Antibody variants against a Rhodospirillales DUF6898 protein

The target, a DUF6898 domain-containing protein from Rhodospirillales: MRHQGYILEFHQVGSYVKVSAFDPVTLTEVSTMGPANLSQAELGRLAIRKLEFVLARQNADSAGGTPGERK

The starting antibody Fv, with VH and VL each numbered sequentially: VH: EVQLVQSGAEVKKPGESLKISCKGSGYSSTNSVNGWVRQMPGKGLEWMGDIISDPGEITYSEKFKVQVTISADKSISTAYLQWSSLKASDTAMYYCARIDIYSPDDDSGQFAYWGQGTLVTVSS VL: DIVMTQTPLSLSVTPGQPASISCRSSQSLQDSNGNIYLHWYLQKPGQSPQLLIYKASNRASGVPDRFSGSGSGTDFTLKISRVEAEDVGVYYCSQSHKLPITFGQGTKVEIK

Predicted starting complex, target first:
Amino acid sequence: MRHQGYILEFHQVGSYVKVSAFDPVTLTEVSTMGPANLSQAELGRLAIRKLEFVLARQNADSAGGTPGERK
Amino acid sequence: EVQLVQSGAEVKKPGESLKISCKGSGYSSTNSVNGWVRQMPGKGLEWMGDIISDPGEITYSEKFKVQVTISADKSISTAYLQWSSLKASDTAMYYCARIDIYSPDDDSGQFAYWGQGTLVTVSS
Amino acid sequence: DIVMTQTPLSLSVTPGQPASISCRSSQSLQDSNGNIYLHWYLQKPGQSPQLLIYKASNRASGVPDRFSGSGSGTDFTLKISRVEAEDVGVYYCSQSHKLPITFGQGTKVEIK
Repeated sequence: MRHQGYILEFHQVGSYVKVSAFDPVTLTEVSTMGPANLSQAELGRLAIRKLEFVLARQNADSAGGTPGERK
Repeated sequence: EVQLVQSGAEVKKPGESLKISCKGSGYSSTNSVNGWVRQMPGKGLEWMGDIISDPGEITYSEKFKVQVTISADKSISTAYLQWSSLKASDTAMYYCARIDIYSPDDDSGQFAYWGQGTLVTVSS
Repeated sequence: DIVMTQTPLSLSVTPGQPASISCRSSQSLQDSNGNIYLHWYLQKPGQSPQLLIYKASNRASGVPDRFSGSGSGTDFTLKISRVEAEDVGVYYCSQSHKLPITFGQGTKVEIK
């Protein structure tokens, strides 16, 4: 699923949904969790928020070092 | 090496407030669910609710949603459970427990890590 | 809410003998892909609960192979092939299929 230029993927794991967001420009991918009772739009926003935080940190770290590996 | 270390035992009177903590350490992830489980003396386990540490989404059991507040401070990897006004019936052991969803093939929302428990005693 | 029912609630076992604990859920714990959201925990005397079995049949790290889980849909079983003294405690089944997370009542296992 595409959203604002990002690619979203949703995997329900019972009571929780793992949501992955991928930026095809930077090749950065993150994942997060949300409760299964949230809408797909709400879950997507959670993952996009995390991706944008990571992208902002990558920009801040480009002058000083390599960011840590995602968990 | 994930460890969950809870704050110490509490002896309180009815009407007092209380906030207990659960600090995670080891290979902490921002993709974790921090749950709270109550065990009344001699009784079984009851899920109270949880918080997903990033973005901080909170889900409560209906039984507990009016009685407690769940929160977290992700900057110090700590989850909290708090009461604004304790009752004698709040006397129980309170466990924190954690779900990590890193391997979707293996993870199904099981609580793989448990804190040591915080005994809360509320008596006149 | 999904109600979890364990039987028996108490079990007294001669060391070296098998034990079997049943857990029944009020709704299926299995999704359309066949994933099962049923887990077993052991709480030894004076200790925190610990994960024993996840996804009905997978042993958690460090759990001896005398523990096995089985079942699907609404009916699940935990078996201990040879009960040892260190296995005493209260066993809980739990489901993570739908919120709220729920536990069975617990099964106390003791050595007679």

All structures and binding effects described here are computed, not measured.

1. Q: VH I52, in CDR-H2, rests against M33 and G34 on a target strand. Is complex formation predicted to be favoured or disfavoured by VH I52L?

A: Disfavoured, so the starting design stays. The variant cannot be placed reliably on the target. Leucine is as large and as hydrophobic as isoleucine, which suggests that the branching of the side chain matters here.

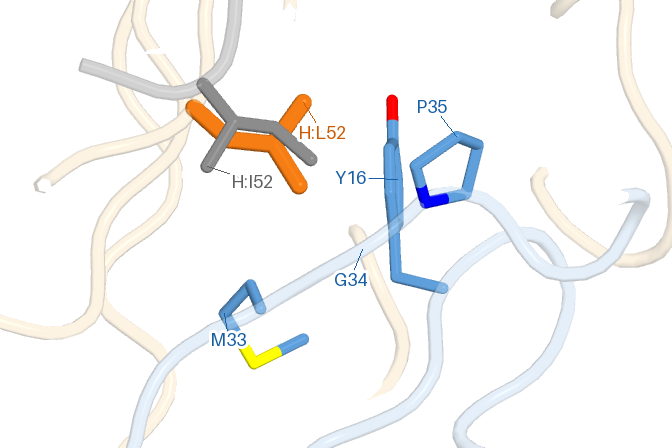
VH I52L, with the old side chain in gray, the new one in orange, and target Y16, M33, G34 and P35 in blue. Each close-up shows one of several predicted models, with close polar atoms joined by dashes; the discussion ignores those that don't recur across predictions.

2. Q: VH N31, in CDR-H1, hydrogen-bonds to target K50 and to the side chain and backbone of target S31. After VH N31D, is the Fv expected to be a worse binder than the best design so far?

A: No, predicted binding is about the same, and the mutation is not kept. Aspartate forms a salt bridge with target K50 but gives up the bonds to target S31, plausibly an even trade.

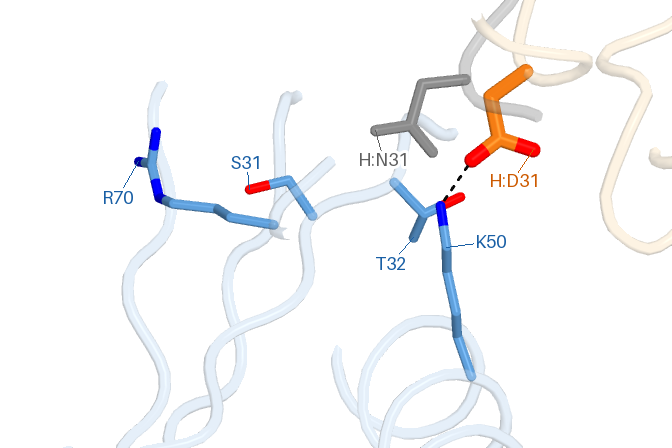
VH N31D beside target S31, T32, K50 and R70.

3. Q: VH P55, in CDR-H2, lies against L46 on a target helix. Is predicted binding preserved in the VH P55D variant?

A: No, it is reduced, and proline stays. No dependable bound structure emerges. A charge is probably a poor neighbour for leucine, and losing the proline ring may also loosen the loop.

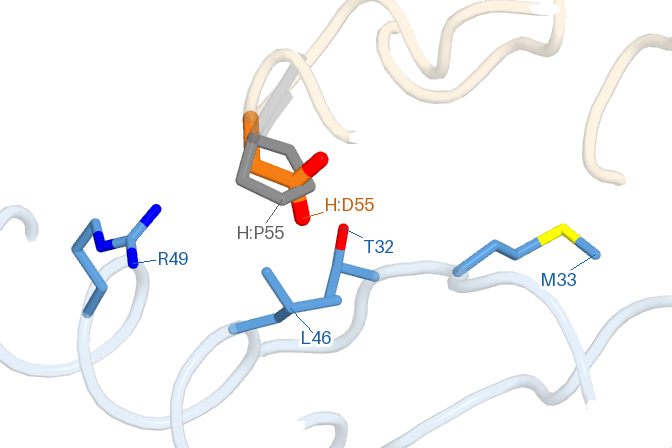
VH P55D with target T32, M33, L46 and R49.

4. Q: VL I36, in CDR-L1, makes no consistent contact with the target. Does modelled binding survive VL I36T intact?

A: Yes, intact, though with no gain to carry forward. Threonine does not engage the target either, which likely explains why a smaller, more polar residue is tolerated.

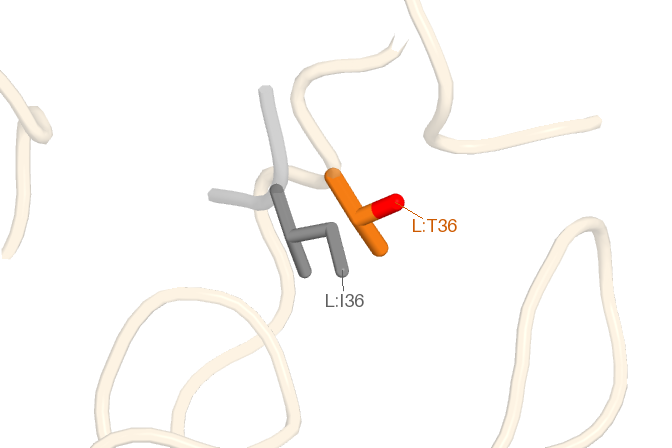
VL I36T, with no target residue near enough to be drawn.

5. Q: VH D50, in CDR-H2, sits against target Y16 and hydrogen-bonds to it. Is predicted binding preserved, improved, or reduced following VH D50Y?

A: Reduced, so the mutation is dropped. The variant's position on the target is uncertain, but a bulky ring may not fit where the short carboxylate meets the target tyrosine.

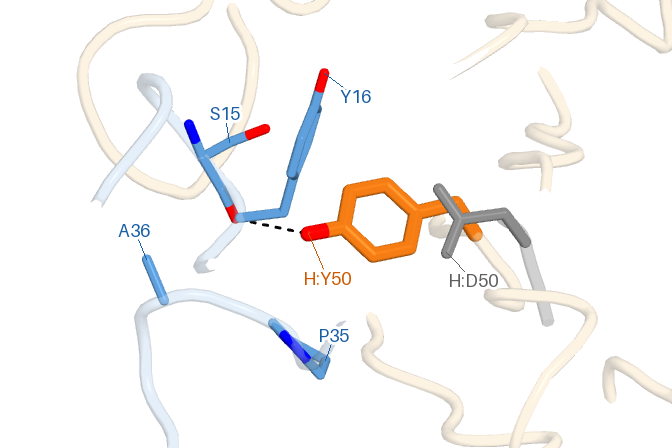
VH D50Y near target S15, Y16, P35 and A36.

6. Q: VL Y37, in CDR-L1, covers target V13 and G14 and hydrogen-bonds to that glycine's backbone. In which bin does the prediction put VL Y37L: stronger binder, weaker binder, or no change?

A: Weaker binder, and tyrosine is retained. The new contacts cannot be assigned with confidence. Leucine keeps hydrophobic character but lacks the flat ring and the hydroxyl, and either loss could be responsible.

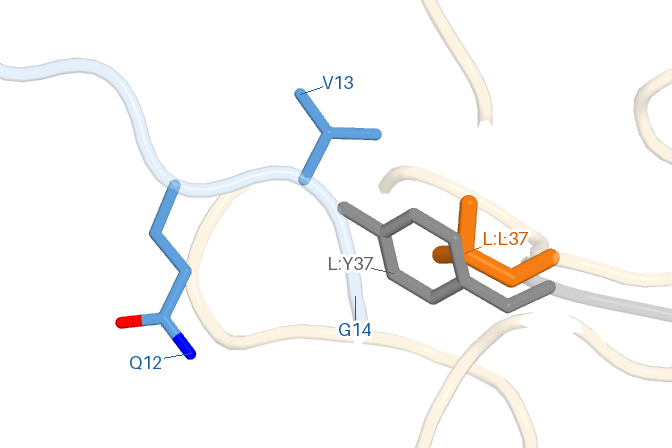
VL Y37L alongside target Q12, V13 and G14.

7. Q: VL L99, in CDR-L3, leans on S15 in a target loop and hydrogen-bonds to it through its own backbone. Is complex formation computed to be favoured or disfavoured by VL L99S?

A: Neither; predicted formation is essentially unaffected, and leucine stays. Serine only grazes target S15, and the backbone of VL K98 also loses its bond to that residue. The lost contacts do not explain the neutral result, unless they contribute little.

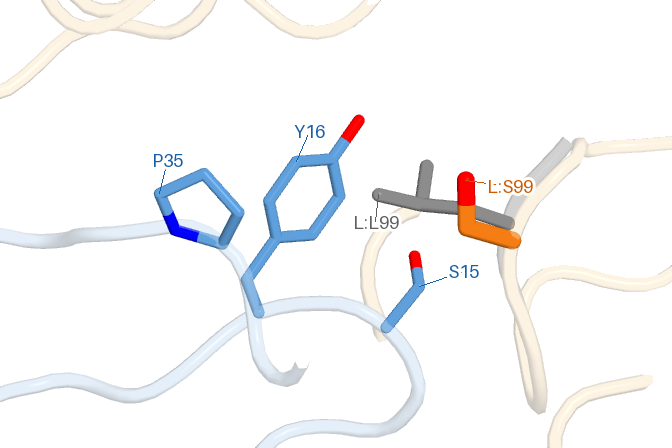
VL L99S with target S15, Y16 and P35.

8. Q: VH V33, in CDR-H1, presses against target Y16. Is the Fv predicted to bind worse after VH V33D than the best design so far does?

A: Yes, it is expected to bind worse, so valine remains. There is no trustworthy model of this complex. Burying a carboxylate against an aromatic ring would probably cost hydration and return little.

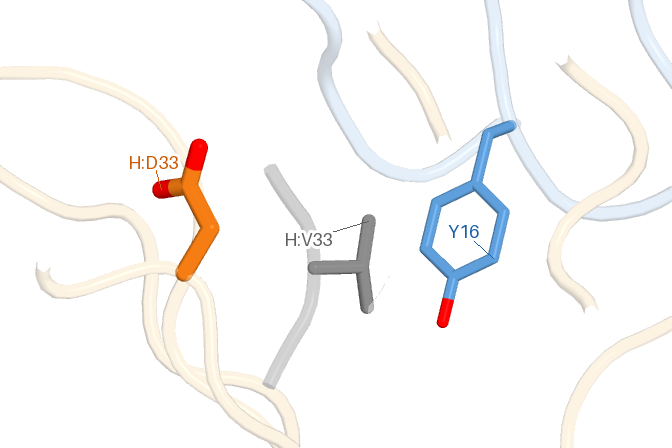
VH V33D next to target Y16.

9. Q: VH D50N puts an amide in place of the carboxylate that hydrogen-bonds to target Y16. Is modelled binding preserved in this variant?

A: No, it is reduced, and the mutation is set aside. The binding mode is unresolved. Because asparagine is nearly the size of aspartate, bulk cannot explain both this result and VH D50Y. The carboxylate itself, a strong hydrogen-bond acceptor, seems to matter.

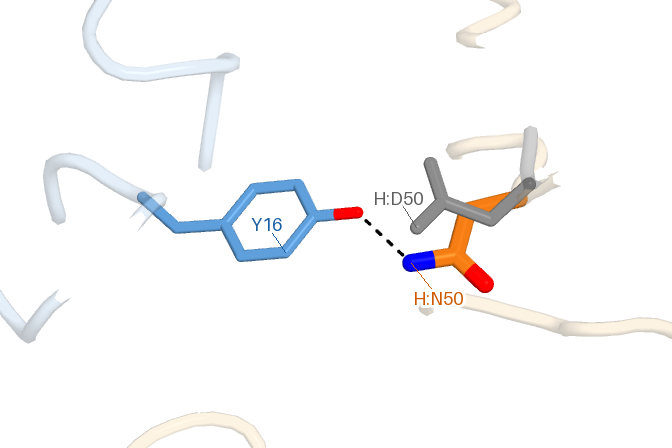
VH D50N and target Y16.

10. Q: VH N31T replaces the asparagine that hydrogen-bonds to target S31 and K50. Does predicted binding survive intact?

A: Yes, it is about the same, and the mutation is not adopted. Threonine merely brushes target K50. Taken with VH N31D, this suggests that the original hydrogen bonds add little, perhaps because water can replace them.

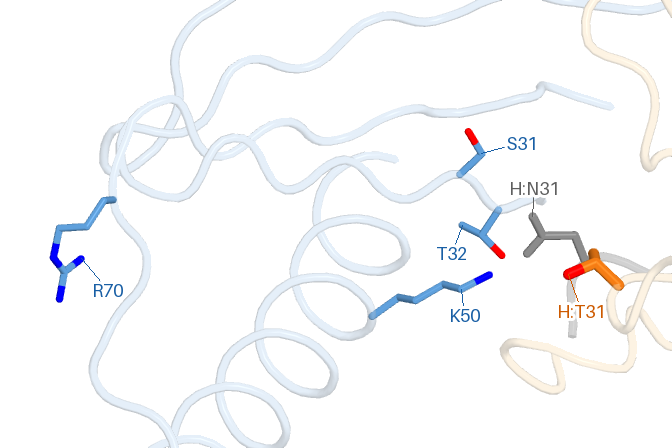
VH N31T near target S31, T32, K50 and R70.

11. Q: VL S96, in CDR-L3, uses its backbone to hydrogen-bond with the backbone and side chain of target S15. Is binding expected to be preserved, improved, or reduced following VL S96P?

A: Reduced in the prediction, so serine stays. No clear bound arrangement is found. Proline has no amide hydrogen and restricts backbone angles, so it may distort the stretch of loop that meets target S15.

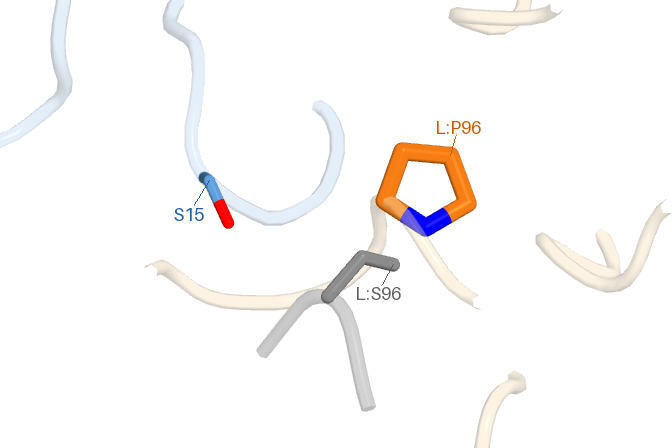
VL S96P beside target S15.

12. Q: VH D50I swaps the aspartate bonded to target Y16 for a branched hydrocarbon. Does it sort as a predicted stronger binder, weaker binder, or no change?

A: Weaker binder, and aspartate is kept. The modelled complex is too uncertain to interpret. Aromatic, amide and aliphatic replacements all fall short, consistent with a specific need for the carboxylate.

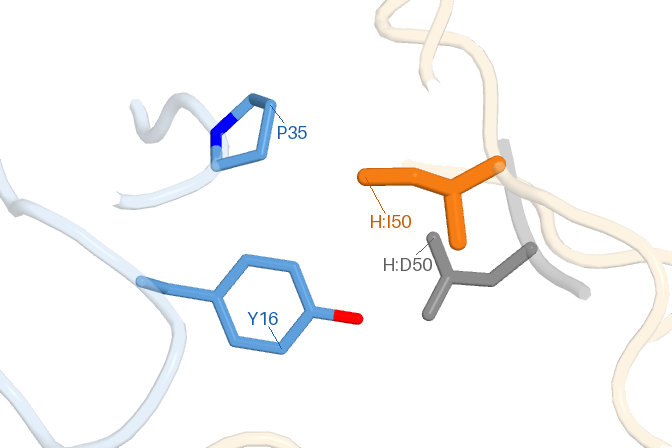
VH D50I with target Y16 and P35.

13. Q: VH I101, in CDR-H3, touches target M33. Is complex formation predicted to be favoured or disfavoured by VH I101F?

A: Favoured, and this variant becomes the best design so far. Phenylalanine keeps the contact with target M33 and also reaches target V13, Y16 and K18, while VH N31 now lies against the same methionine. The broad ring probably covers a patch across the target strands that isoleucine cannot span.

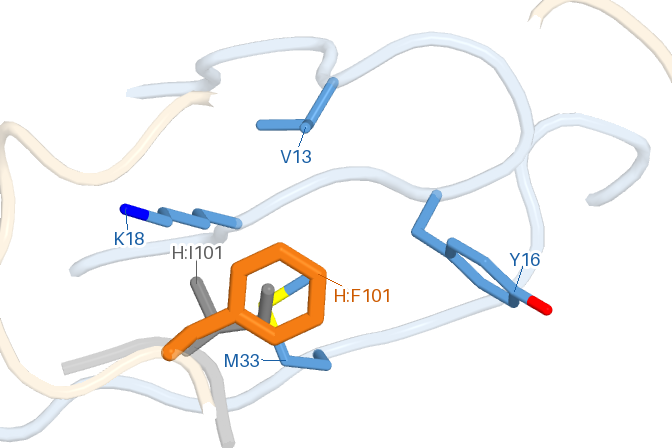
VH I101F among target V13, Y16, K18 and M33.

14. Q: VH G109, in CDR-H3, makes only glancing contact with target V13. With VH G109A added, is the Fv expected to be a worse binder than the best design so far?

A: No, it is predicted to bind better, and the mutation joins VH I101F. Alanine settles against target Y16. Its methyl group may fill a small gap, and replacing glycine may also steady the loop.

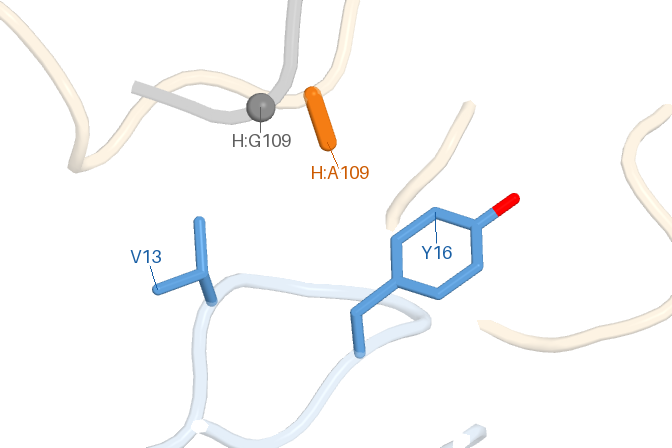
VH G109A alongside target V13 and Y16.

15. Q: In the best design so far, VH E57 of CDR-H2 rests on P35 in a target strand. Is predicted binding preserved in the VH E57Y variant?

A: Preserved and greatly improved in the prediction, so the mutation is kept. Tyrosine lies across target P35, L38 and L46, a nonpolar patch that likely suits a ring much better than a charge. Elsewhere, VH D54 gains a side-chain hydrogen bond to target T32 and a backbone-to-backbone bond with target M33, and VH F101 renews its contact with target K18. These adjustments may contribute too.

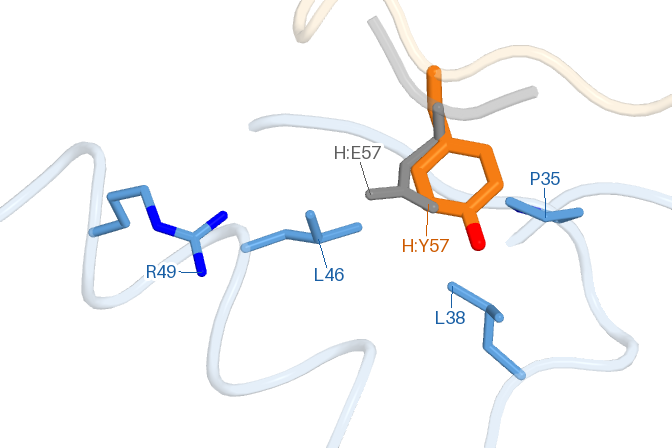
VH E57Y with target P35, L38, L46 and R49.

The best design overall carries VH E57Y/I101F/G109A with VL unchanged. Its interface is modelled with confidence, and it is predicted to bind far better than the start.

Its sequence: VH: EVQLVQSGAEVKKPGESLKISCKGSGYSSTNSVNGWVRQMPGKGLEWMGDIISDPGYITYSEKFKVQVTISADKSISTAYLQWSSLKASDTAMYYCARIDFYSPDDDSAQFAYWGQGTLVTVSS VL: DIVMTQTPLSLSVTPGQPASISCRSSQSLQDSNGNIYLHWYLQKPGQSPQLLIYKASNRASGVPDRFSGSGSGTDFTLKISRVEAEDVGVYYCSQSHKLPITFGQGTKVEIK

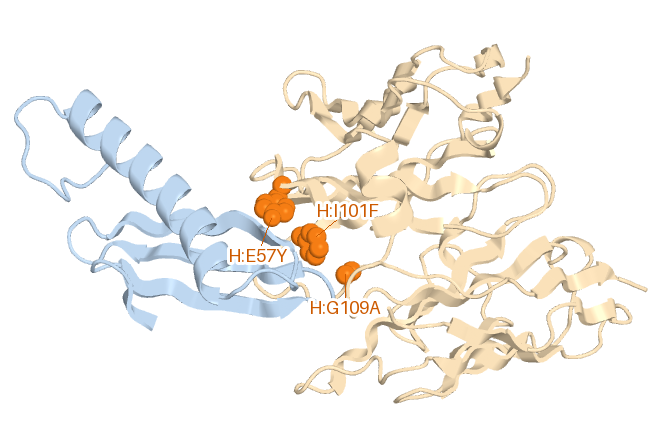
The whole final complex, with the target in pale blue, the binder in pale orange, and the side chains of VH E57Y/I101F/G109A as orange spheres.

Against this target, the predictions favour a binder that surrounds target Y16. Nonpolar side chains do this at VH V33, I52, I99, F101 and A109, while VH D50 supplies a carboxylate for hydrogen bonding. Aromatic rings are preferred where there is a broad surface to cover: VH F101 across the strands bearing target V13 and M33, VL Y37 over target V13 and G14, and, with the largest predicted gain, VH Y57 on target P35, L38 and L46.

The predictions also favour keeping the residues that appear to shape the loops. VH I52 and P55 flank VH D54, which in the final model bonds to target T32 and M33 and forms a salt bridge with target K50. The backbone of VL S96 to K98 holds target S15. VH N31, VL I36 and VL L99 tolerate the replacements tried, without gain.

The changes to avoid, on these predictions, are a negative charge at VH V33 or P55, loss of the carboxylate at VH D50, proline at VL S96, and leucine in place of VH I52 or VL Y37.